# Substitutions in a minibinder against a gammaproteobacterial histone acetyltransferase

Target, a histone acetyltransferase from Gammaproteobacteria (possibly one domain of it): MKIDLILSPSDKEISDIYNGLSAFNEPYFPDLDETSLGYFYRNEDGGVLGGAVGKLIFTAFHLNYFWLPESLRGLGYGTHVLKLMEQEAIKRGAINMFLDTYTFQAPEFYESAGYQEVGRFTDYPKAGIDKIFYQKHL

Starting design, a 76-residue minibinder: SKKFKTPAEAYDYIVKVQKKTPGIVPESIMESNMEFLIDQFVEQGIKIDKEEMRKKLKEVIKELMKEVKEEKKANQ

Modelled complex:
Amino acid sequence: MKIDLILSPSDKEISDIYNGLSAFNEPYFPDLDETSLGYFYRNEDGGVLGGAVGKLIFTAFHLNYFWLPESLRGLGYGTHVLKLMEQEAIKRGAINMFLDTYTFQAPEFYESAGYQEVGRFTDYPKAGIDKIFYQKHL
Amino acid sequence: SKKFKTPAEAYDYIVKVQKKTPGIVPESIMESNMEFLIDQFVEQGIKIDKEEMRKKLKEVIKELMKEVKEEKKANQ
């Protein structure tokens, strides 16, 4: 039996660990139910100007990415998309919304939208920046 | 979110918002945002005639988009 340090592990080495964890978790999440959702603002050519992407897992909706160009911020576009995503999540059985954001992004936007900080990593990924975890009960 | 008291204040705010994005987003997206903002003000309790305000604000959008097209022509 040998324990070695591997820098930049292979995809297979990583997936072997993930598969072990996945197998352990499986009895706790029988019939795993996941749905990816997205709302997008598009230009005339169909290109994405901005929007939101998230995943519903059982009754938990996680907002993975939310972004608008600076020219659209503070004008209602963000709040509209966020509310549309929340409404769709509720329709699909979500009881909670979750997200995380860095302190240099717009945590006040989420707080004004009724999200509450439930935790943070301090000095992450570097000193002077925190990652804040938010939750909103739907 | 700001708390406005009158339909005139709500109108003025939405016009200010509309002036920020001509030529950046399509007209249809400006109209969608307008509808959302009207609904938000109604939900906040402002007594807005939604059809009247929608009509007025759509005219503002049309004038803004016309100005964008005229500025593009003048700059060619």
């Amino acid at each position: 039996m040998k324990i070695d340090l591997i820098l930049s592990p292979s995809d297979k080495e990583i997936s072997d660990i993930y598969n072990g964890l996945s197998a352990f978790n499986e009895p706790y999440f029988p019939d795993l139910d996941e749905t990816s959702l997205g709302y997008f603002y598009r230009n005339e050519d169909g290109g994405v100007l901005g929007g939101a992407v998230g995943k519903l897992i059982f009754t938990a909706f996680h907002l993975n990415y939310f972004w608008l160009p600076e020219s659209l911020r503070g004008l209602g576009y963000g709040t509209h998309v966020l509310k549309l995503m929340e409404q769709e999540a509720i329709k699909r059985g979500a009881i909670n919304m979750f997200l995380d954001t860095y302190t240099f992004q717009a945590p006040e936007f989420y707080e004004s939208a009724g999200y509450q900080e439930v935790g943070r990593f301090t000095d992450y990924p570097k000193a002077g920046i925190d990652k804040i975890f938010y939750q909103k009960h739907l | 979110s700001k708390k406005f008291k009158t339909p005139a204040e709500a109108y003025d705010y939405i016009v200010k918002v509309q002036k920020k994005t001509p030529g950046i987003v399509p007209e249809s997206i400006m109209e969608s945002n307008m509808e959302f903002l009207i609904d938000q003000f109604v939900e906040q309790g402002i007594k807005i005639d939604k059809e009247e305000m929608r009509k007025k604000l759509k005219e503002v959008i049309k004038e803004l988009m016309k100005e964008v097209k005229e500025e593009k022509k003048a700059n060619q």

The site on the target comprised helical residues S71, L72, Y77, T79, H80 and K83, strand residues Y41, R42 and L49, and loop residues N43, E44, G74, L75 and G76. In the starting design, the binder's first helix rested on target L75 and Y77, and the following loop lay against target L49, L72, N43 and E44. Its second helix ran from target Y41, past the backbone of L75 and Y77, to T79, H80 and K83.

All structures and binding effects described here were computed and would have to be confirmed by experiment. Each variant was built from and compared with the working design, the best one up to that point, and substitutions are numbered along the binder.

## 1. S32N/L37I

S32N/L37I was predicted to be strongly deleterious. In the binder's second helix, S32 had grazed target H80, and L37 had lain at the edge of target L75 and G76. The variant had no reliable binding pose, so neither the larger polar side chain nor the β-branched one could be singled out as the cause. The starting design was kept.

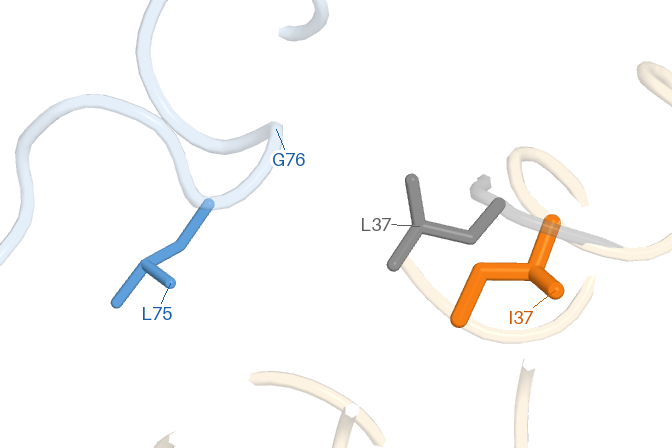
L37I laid onto the earlier design's pose near target L75 and G76, with the old side chain gray, the new one orange and target residues blue. Each close-up shows one of several predicted models, with close polar atoms joined by dashes; the text goes by what most predictions agree on, which may be fewer bonds.

## 2. S32L

On its own, S32L was predicted to destabilize the complex severely. Serine had made only marginal contact with target H80, and with leucine the binder could not be placed with confidence. The position may have had too little room for a bulky side chain.

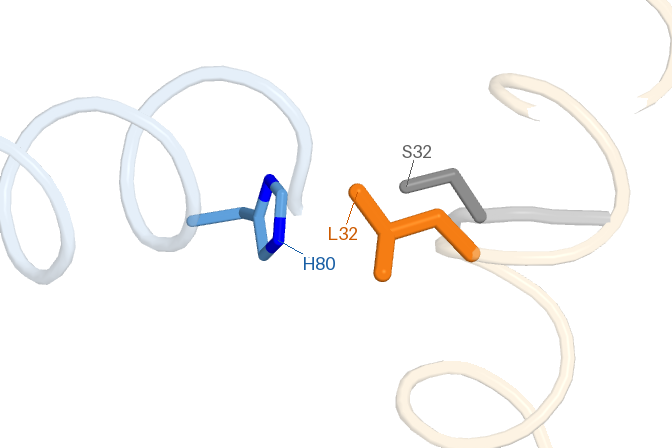
S32L beside target H80.

## 3. Y13W/S32A

The Y13W/S32A variant was predicted to bind more tightly and became the working design. In the first helix, tryptophan skimmed target G74 as tyrosine had, while alanine at binder position 32 kept the faint contact with target H80. These contacts did not explain the gain. Tryptophan offers more nonpolar surface and alanine favors helices more than serine does, but their contributions were not separated.

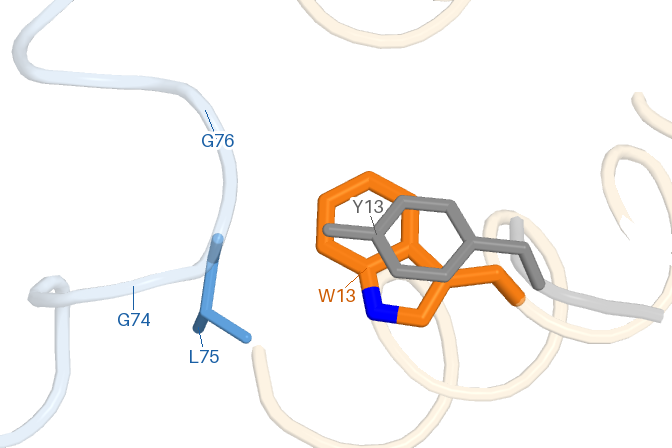
Y13W with target G74, L75 and G76.

## 4. A32V/K72L

Combining A32V with K72L was predicted to weaken binding greatly, and no dependable pose emerged. Valine added bulk near target H80, and leucine removed the charge with which binder K72, in the third helix, had formed a salt bridge to target E44. Crowding at position 32 would agree with the S32L result, although either substitution could have been responsible.

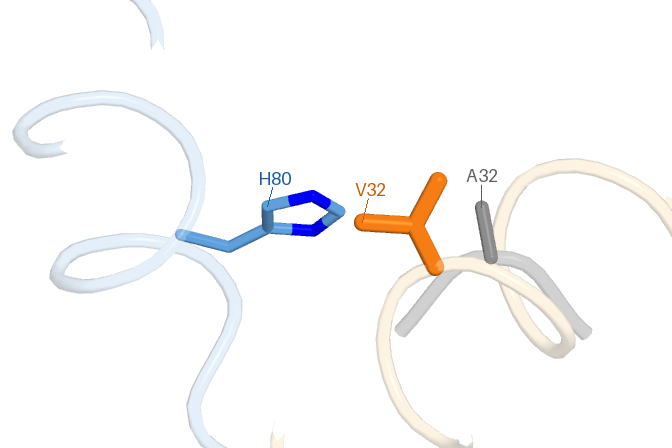
A32V near target H80, laid onto the earlier design's pose.

## 5. K72R

K72R was predicted to be highly deleterious. Arginine preserved the positive charge that had paired with target E44, yet the variant had no well-defined position on the target. The earlier contacts did not account for so large an effect from a conservative substitution.

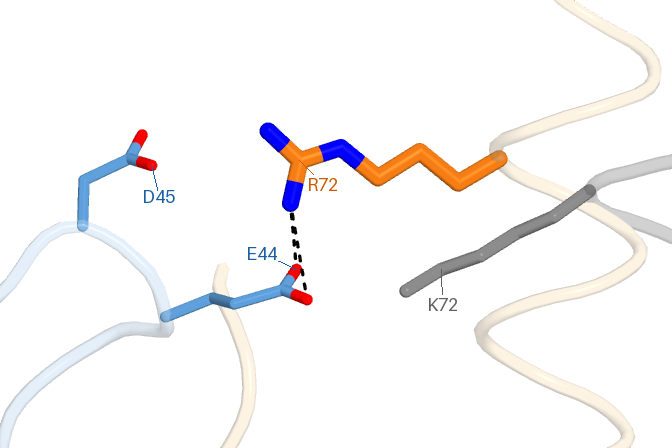
K72R with target E44 and D45.

## 6. T21E/Q40H

T21E/Q40H was predicted to destabilize the complex substantially. Binder T21, at the end of the first helix, had both packed against and hydrogen-bonded to target Y77, whereas binder Q40 had only brushed target T79 in this comparison. The variant's pose was uncertain. A longer, charged glutamate may have suited the largely nonpolar surroundings of T21 poorly, but it was not tested apart from Q40H.

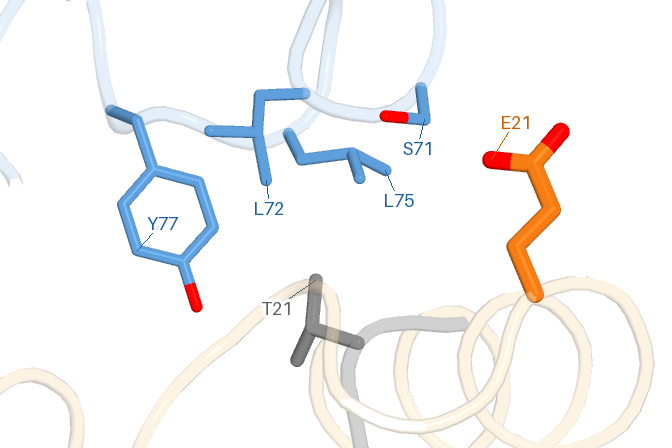
T21E laid onto the earlier design's pose, with target S71, L72, L75 and Y77.

## 7. I29T

With I29T, the binder was predicted to bind much more weakly. I29, early in the second helix, had lain against the rings of target Y41 and Y77. Threonine is also β-branched but is smaller and more polar. No trustworthy pose was obtained in this background, leaving the cause unresolved.

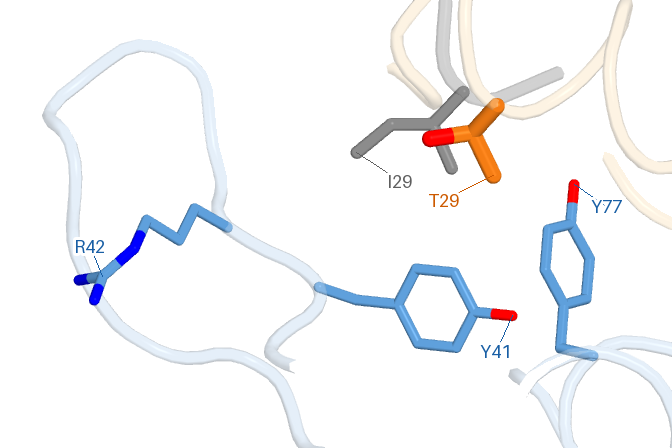
I29T laid onto the earlier design's pose, with target Y41, R42 and Y77.

## 8. P22A

P22A was predicted to be beneficial and was carried forward alongside Y13W/S32A. Neither proline nor alanine at this loop position made lasting contact with the target, but the neighboring binder residue T21 gained packing against target L72. The effect was therefore probably indirect: removing proline's backbone constraint may have let the end of the first helix settle more closely on the target.

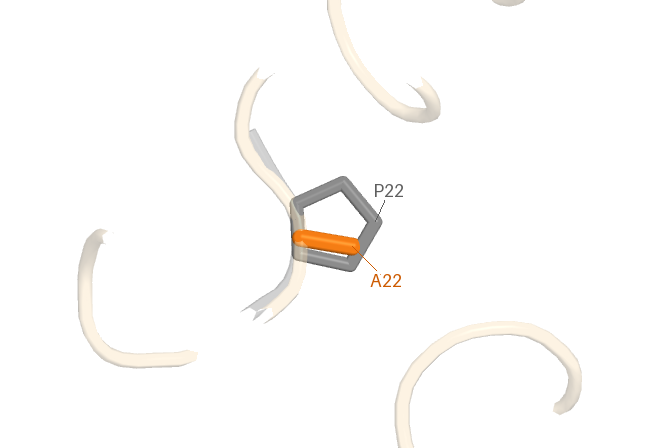
P22A, with no target residue close enough to be drawn.

## 9. I29K/F36Y

A large loss of affinity was predicted for I29K/F36Y, which could not be positioned reliably. Lysine introduced a charge where binder I29 had met target Y41 and Y77. Tyrosine added a hydroxyl to binder F36, whose ring had rested on target T79, H80 and K83. Both substitutions made a packing side chain more polar, and either might have disrupted the interface.

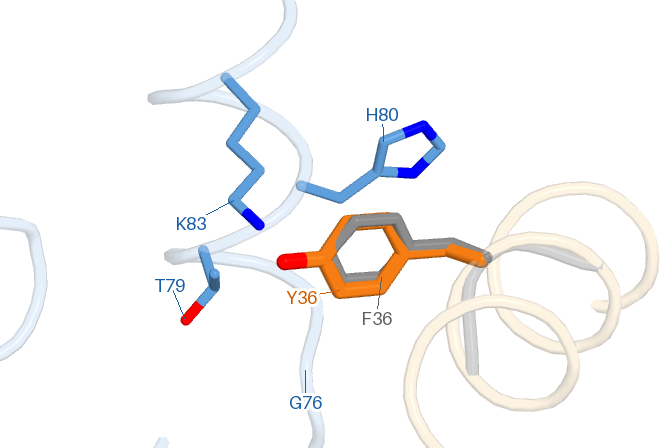
F36Y laid onto the earlier design's pose, with target G76, T79, H80 and K83.

## 10. F36S

F36S was predicted to be strongly destabilizing. Serine still touched target H80 but no longer reached T79 or K83. Elsewhere, binder Q40 exchanged a hydrogen bond to target K83 for packing on T79, binder E43 formed a salt bridge with K83, and binder N33 gained a hydrogen bond to the backbone of target Y77. These additions apparently could not replace the broad surface of the phenyl ring.

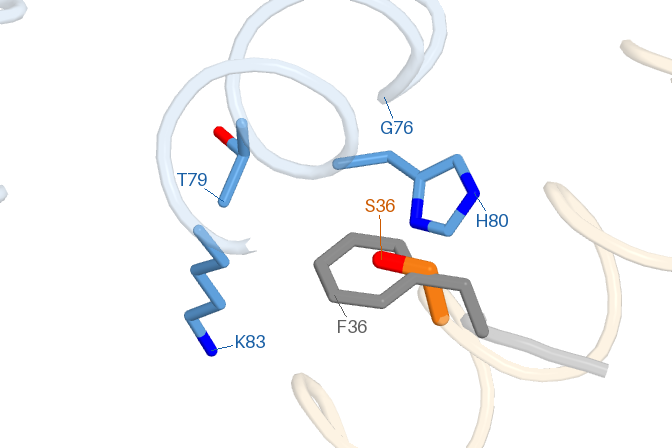
F36S with target G76, T79, H80 and K83.

## 11. E52K

E52K was predicted to be neutral, and the working design was unchanged. This third-helix position had no persistent target contact with either charge. The hydrogen bond from binder Q40 to target K83 disappeared without an evident penalty, suggesting that it contributed little.

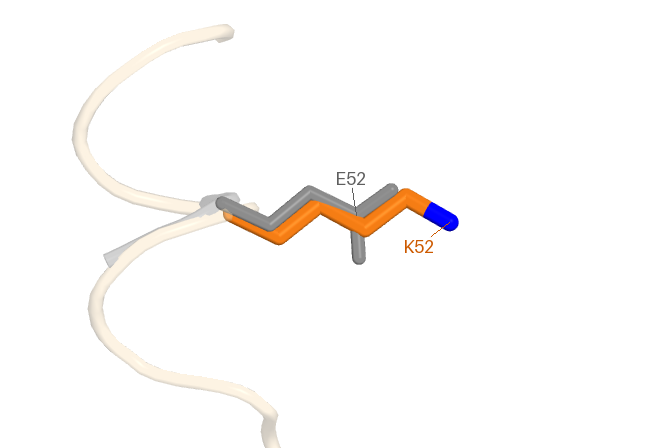
E52K, with no target residue near enough to be shown.

## 12. W13Y/T21R

The W13Y/T21R variant was predicted to bind far more weakly and lacked a credible pose. In the working design, binder W13 had packed against target L75, and binder T21 had contacted target L72 and Y77 while hydrogen-bonding to the latter. Tyrosine at position 13 had been compatible with the starting pose, which made the long, charged arginine the likelier cause, although it was not isolated.

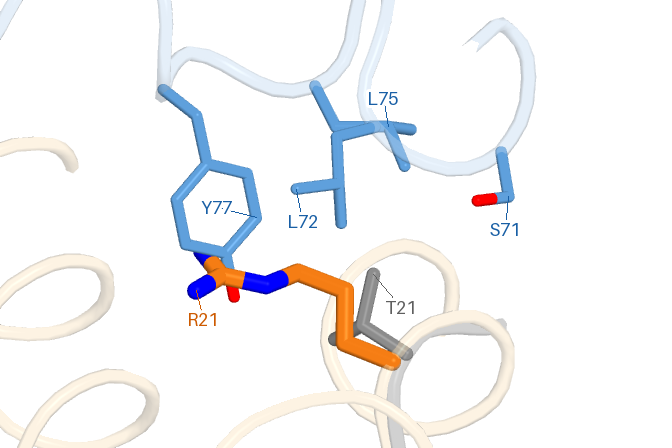
T21R laid onto the earlier design's pose, with target S71, L72, L75 and Y77.

## 13. L37Y

L37Y was predicted to be severely deleterious, with no settled pose. Binder L37 had only skirted target L75 and G76, so lost contact alone was an unlikely explanation. Together with the earlier variant containing L37I, the result suggested that leucine's shape might matter for the fit of the second helix, either against the target or within the binder.

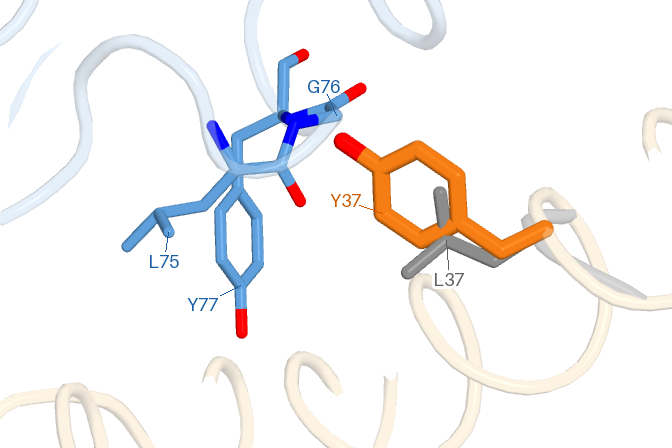
L37Y laid onto the earlier design's pose, with target L75, G76 and Y77.

## 14. I29T

Introduced into the design that now carried P22A, I29T was predicted to stabilize the complex and was retained. Threonine kept the contact with target Y41 but gave up that with Y77. In the adjacent loop, binder V25 lost its packing on target L49, and binder P26 lost its packing on target R42. These losses did not explain the improvement. Only P22A distinguished this variant from variant 7, so the preference at position 29 may have depended on the preceding loop, or the earlier prediction may have been unreliable.

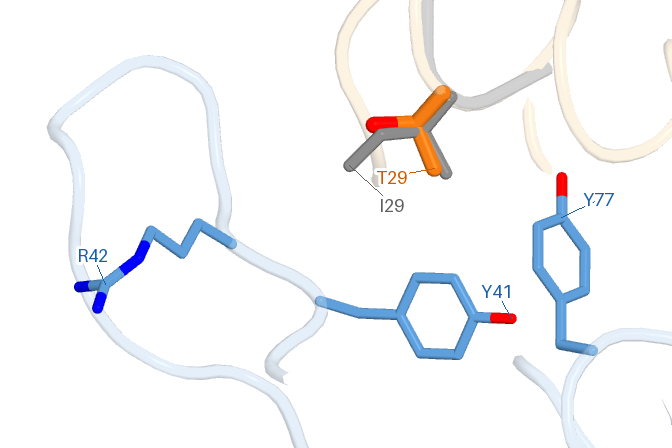
I29T with target Y41, R42 and Y77.

## 15. K72R

In the updated working design, K72R was predicted to be neutral and was not adopted. Binder K72 no longer held a stable target contact, and arginine formed a salt bridge with target E44. That this brought no gain suggested that the ion pair was worth little, as is common for exposed charges. The contrast with variant 5 again showed that one substitution could fare differently between backgrounds.

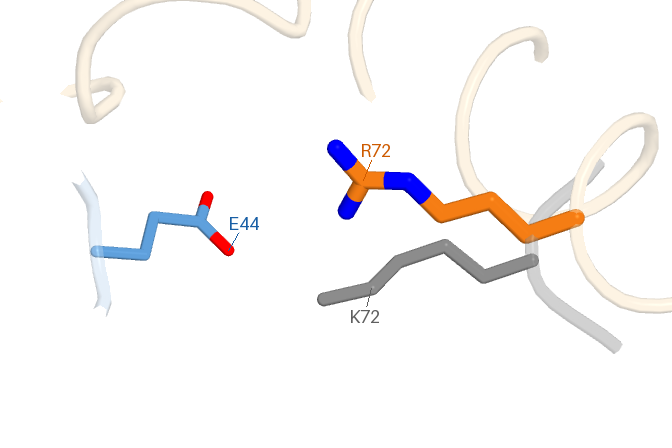
K72R beside target E44.

## 16. F36L/M65Q

F36L/M65Q was predicted to destabilize the complex considerably. Leucine still packed against target T79, H80 and K83, and glutamine in the third helix grazed target E44 as methionine had. Binder V25 and T29 gained contact with target Y77, while binder P26 lost contact with target N43. These small shifts offered no clear explanation. Leucine may have covered the patch less well than a flat aromatic ring, or M65Q may have disturbed the binder's own packing.

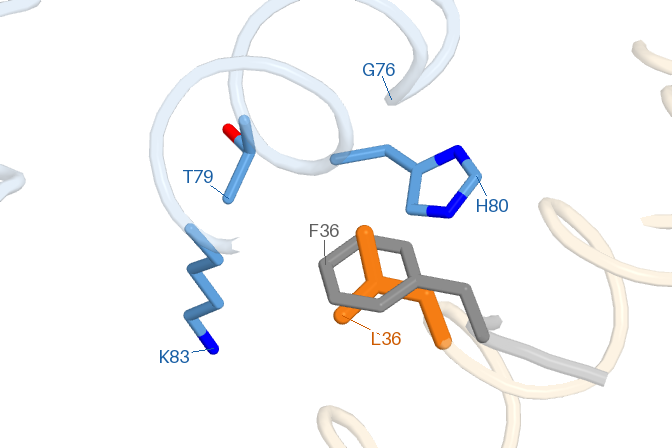
F36L with target G76, T79, H80 and K83.

## 17. N33H

N33H was predicted to be beneficial and entered the working design. Asparagine, in the middle of the second helix, had hydrogen-bonded to the backbone of target L75 and packed against Y77. Histidine preserved those interactions, extended the packing to target G76 and H80, and added a hydrogen bond to H80. The imidazole ring probably suited this spot because it combines a flat packing face with nitrogens that can bond to both backbone and side-chain partners.

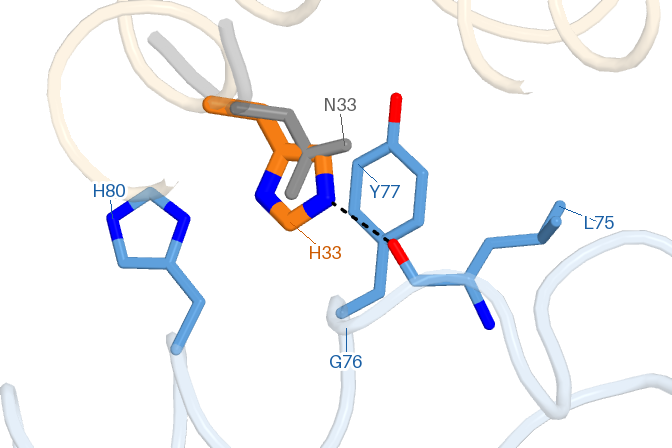
N33H with target L75, G76, Y77 and H80.

## 18. W13Q/F36Q

Much weaker binding was predicted for W13Q/F36Q, and no convincing pose was found. The substitutions removed the indole that had lain on target L75 and the phenyl ring that had covered target T79, H80 and K83. Flexible, polar glutamine would be expected to replace either surface poorly. The outcome agreed with F36S but did not establish how much W13 contributed.

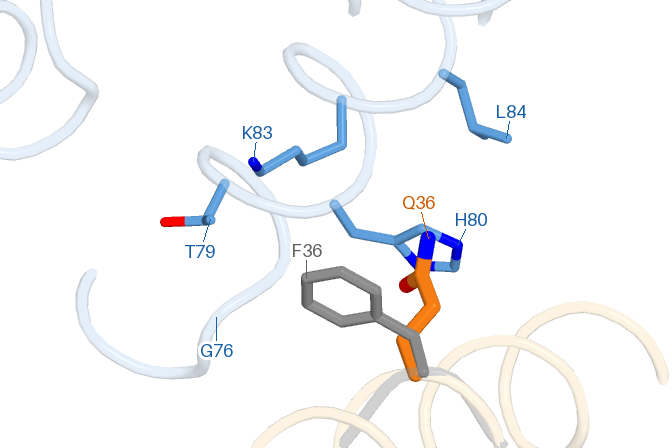
F36Q laid onto the earlier design's pose, with target G76, T79, H80, K83 and L84.

## 19. H33L

H33L was predicted to be strongly deleterious and was discarded. Leucine maintained packing against target G76, Y77 and H80 but could not hydrogen-bond to the L75 backbone or to H80. Filling the space thus appeared insufficient. Both asparagine and histidine had engaged the target backbone here, and leucine may have covered that polar group without supplying a partner.

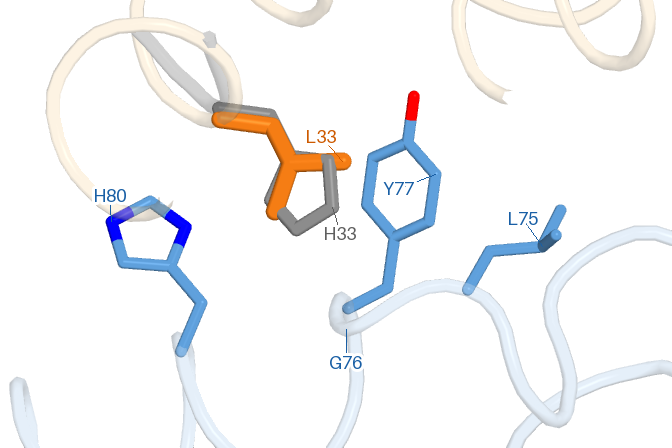
H33L with target L75, G76, Y77 and H80.

## Final design

The best design overall was that of variant 17, carrying Y13W/P22A/I29T/S32A/N33H. It was predicted to bind far more tightly than the starting design, and its interface was modelled with confidence.

Final sequence: SKKFKTPAEAYDWIVKVQKKTAGIVPESTMEAHMEFLIDQFVEQGIKIDKEEMRKKLKEVIKELMKEVKEEKKANQ

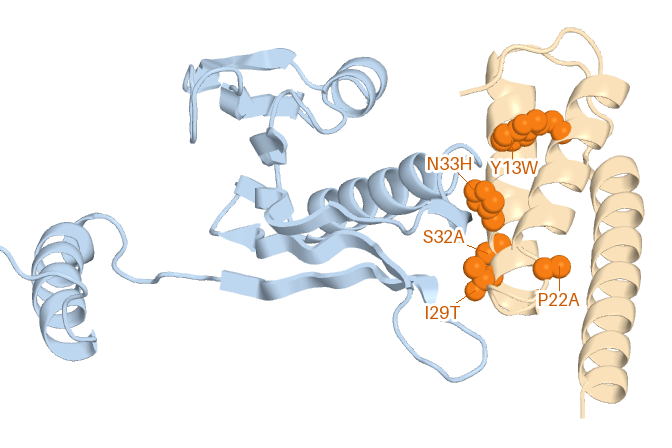
The whole final complex, with the target pale blue, the binder pale orange and the side chains that differ from the start shown as orange spheres.

## What the target favors in a binder

The predictions favored an interface built around the target segment from L72 to K83, with the clearest preferences at binder positions 33 and 36. Position 33 called for a side chain that could both pack and hydrogen-bond, with histidine engaging the target's L75 backbone and H80. At position 36, phenylalanine was preferred over target T79, H80 and K83. Every variant that replaced it fared much worse, although only serine was tested alone.

In the final model, binder W13, V17 and K20 covered target L75, and the compact T21 packed against target L72 and Y77 while hydrogen-bonding to Y77. Binder V25 met target L72, P26 met target N43 and E44, and T29 met target Y41. The predictions also favored alanine over proline at position 22, a small residue at 32 and leucine at 37. Threonine at 29 was favored only once P22A was present.

The computed outcomes argued against a purely nonpolar residue at binder position 33, loss of the ring at 36, and added bulk at 32 or 37. Long charged side chains at 21 were also disfavored, though only in combination with other substitutions. Peripheral polar contacts, including the salt bridge to target E44 and the hydrogen bond to target K83, showed little predicted benefit.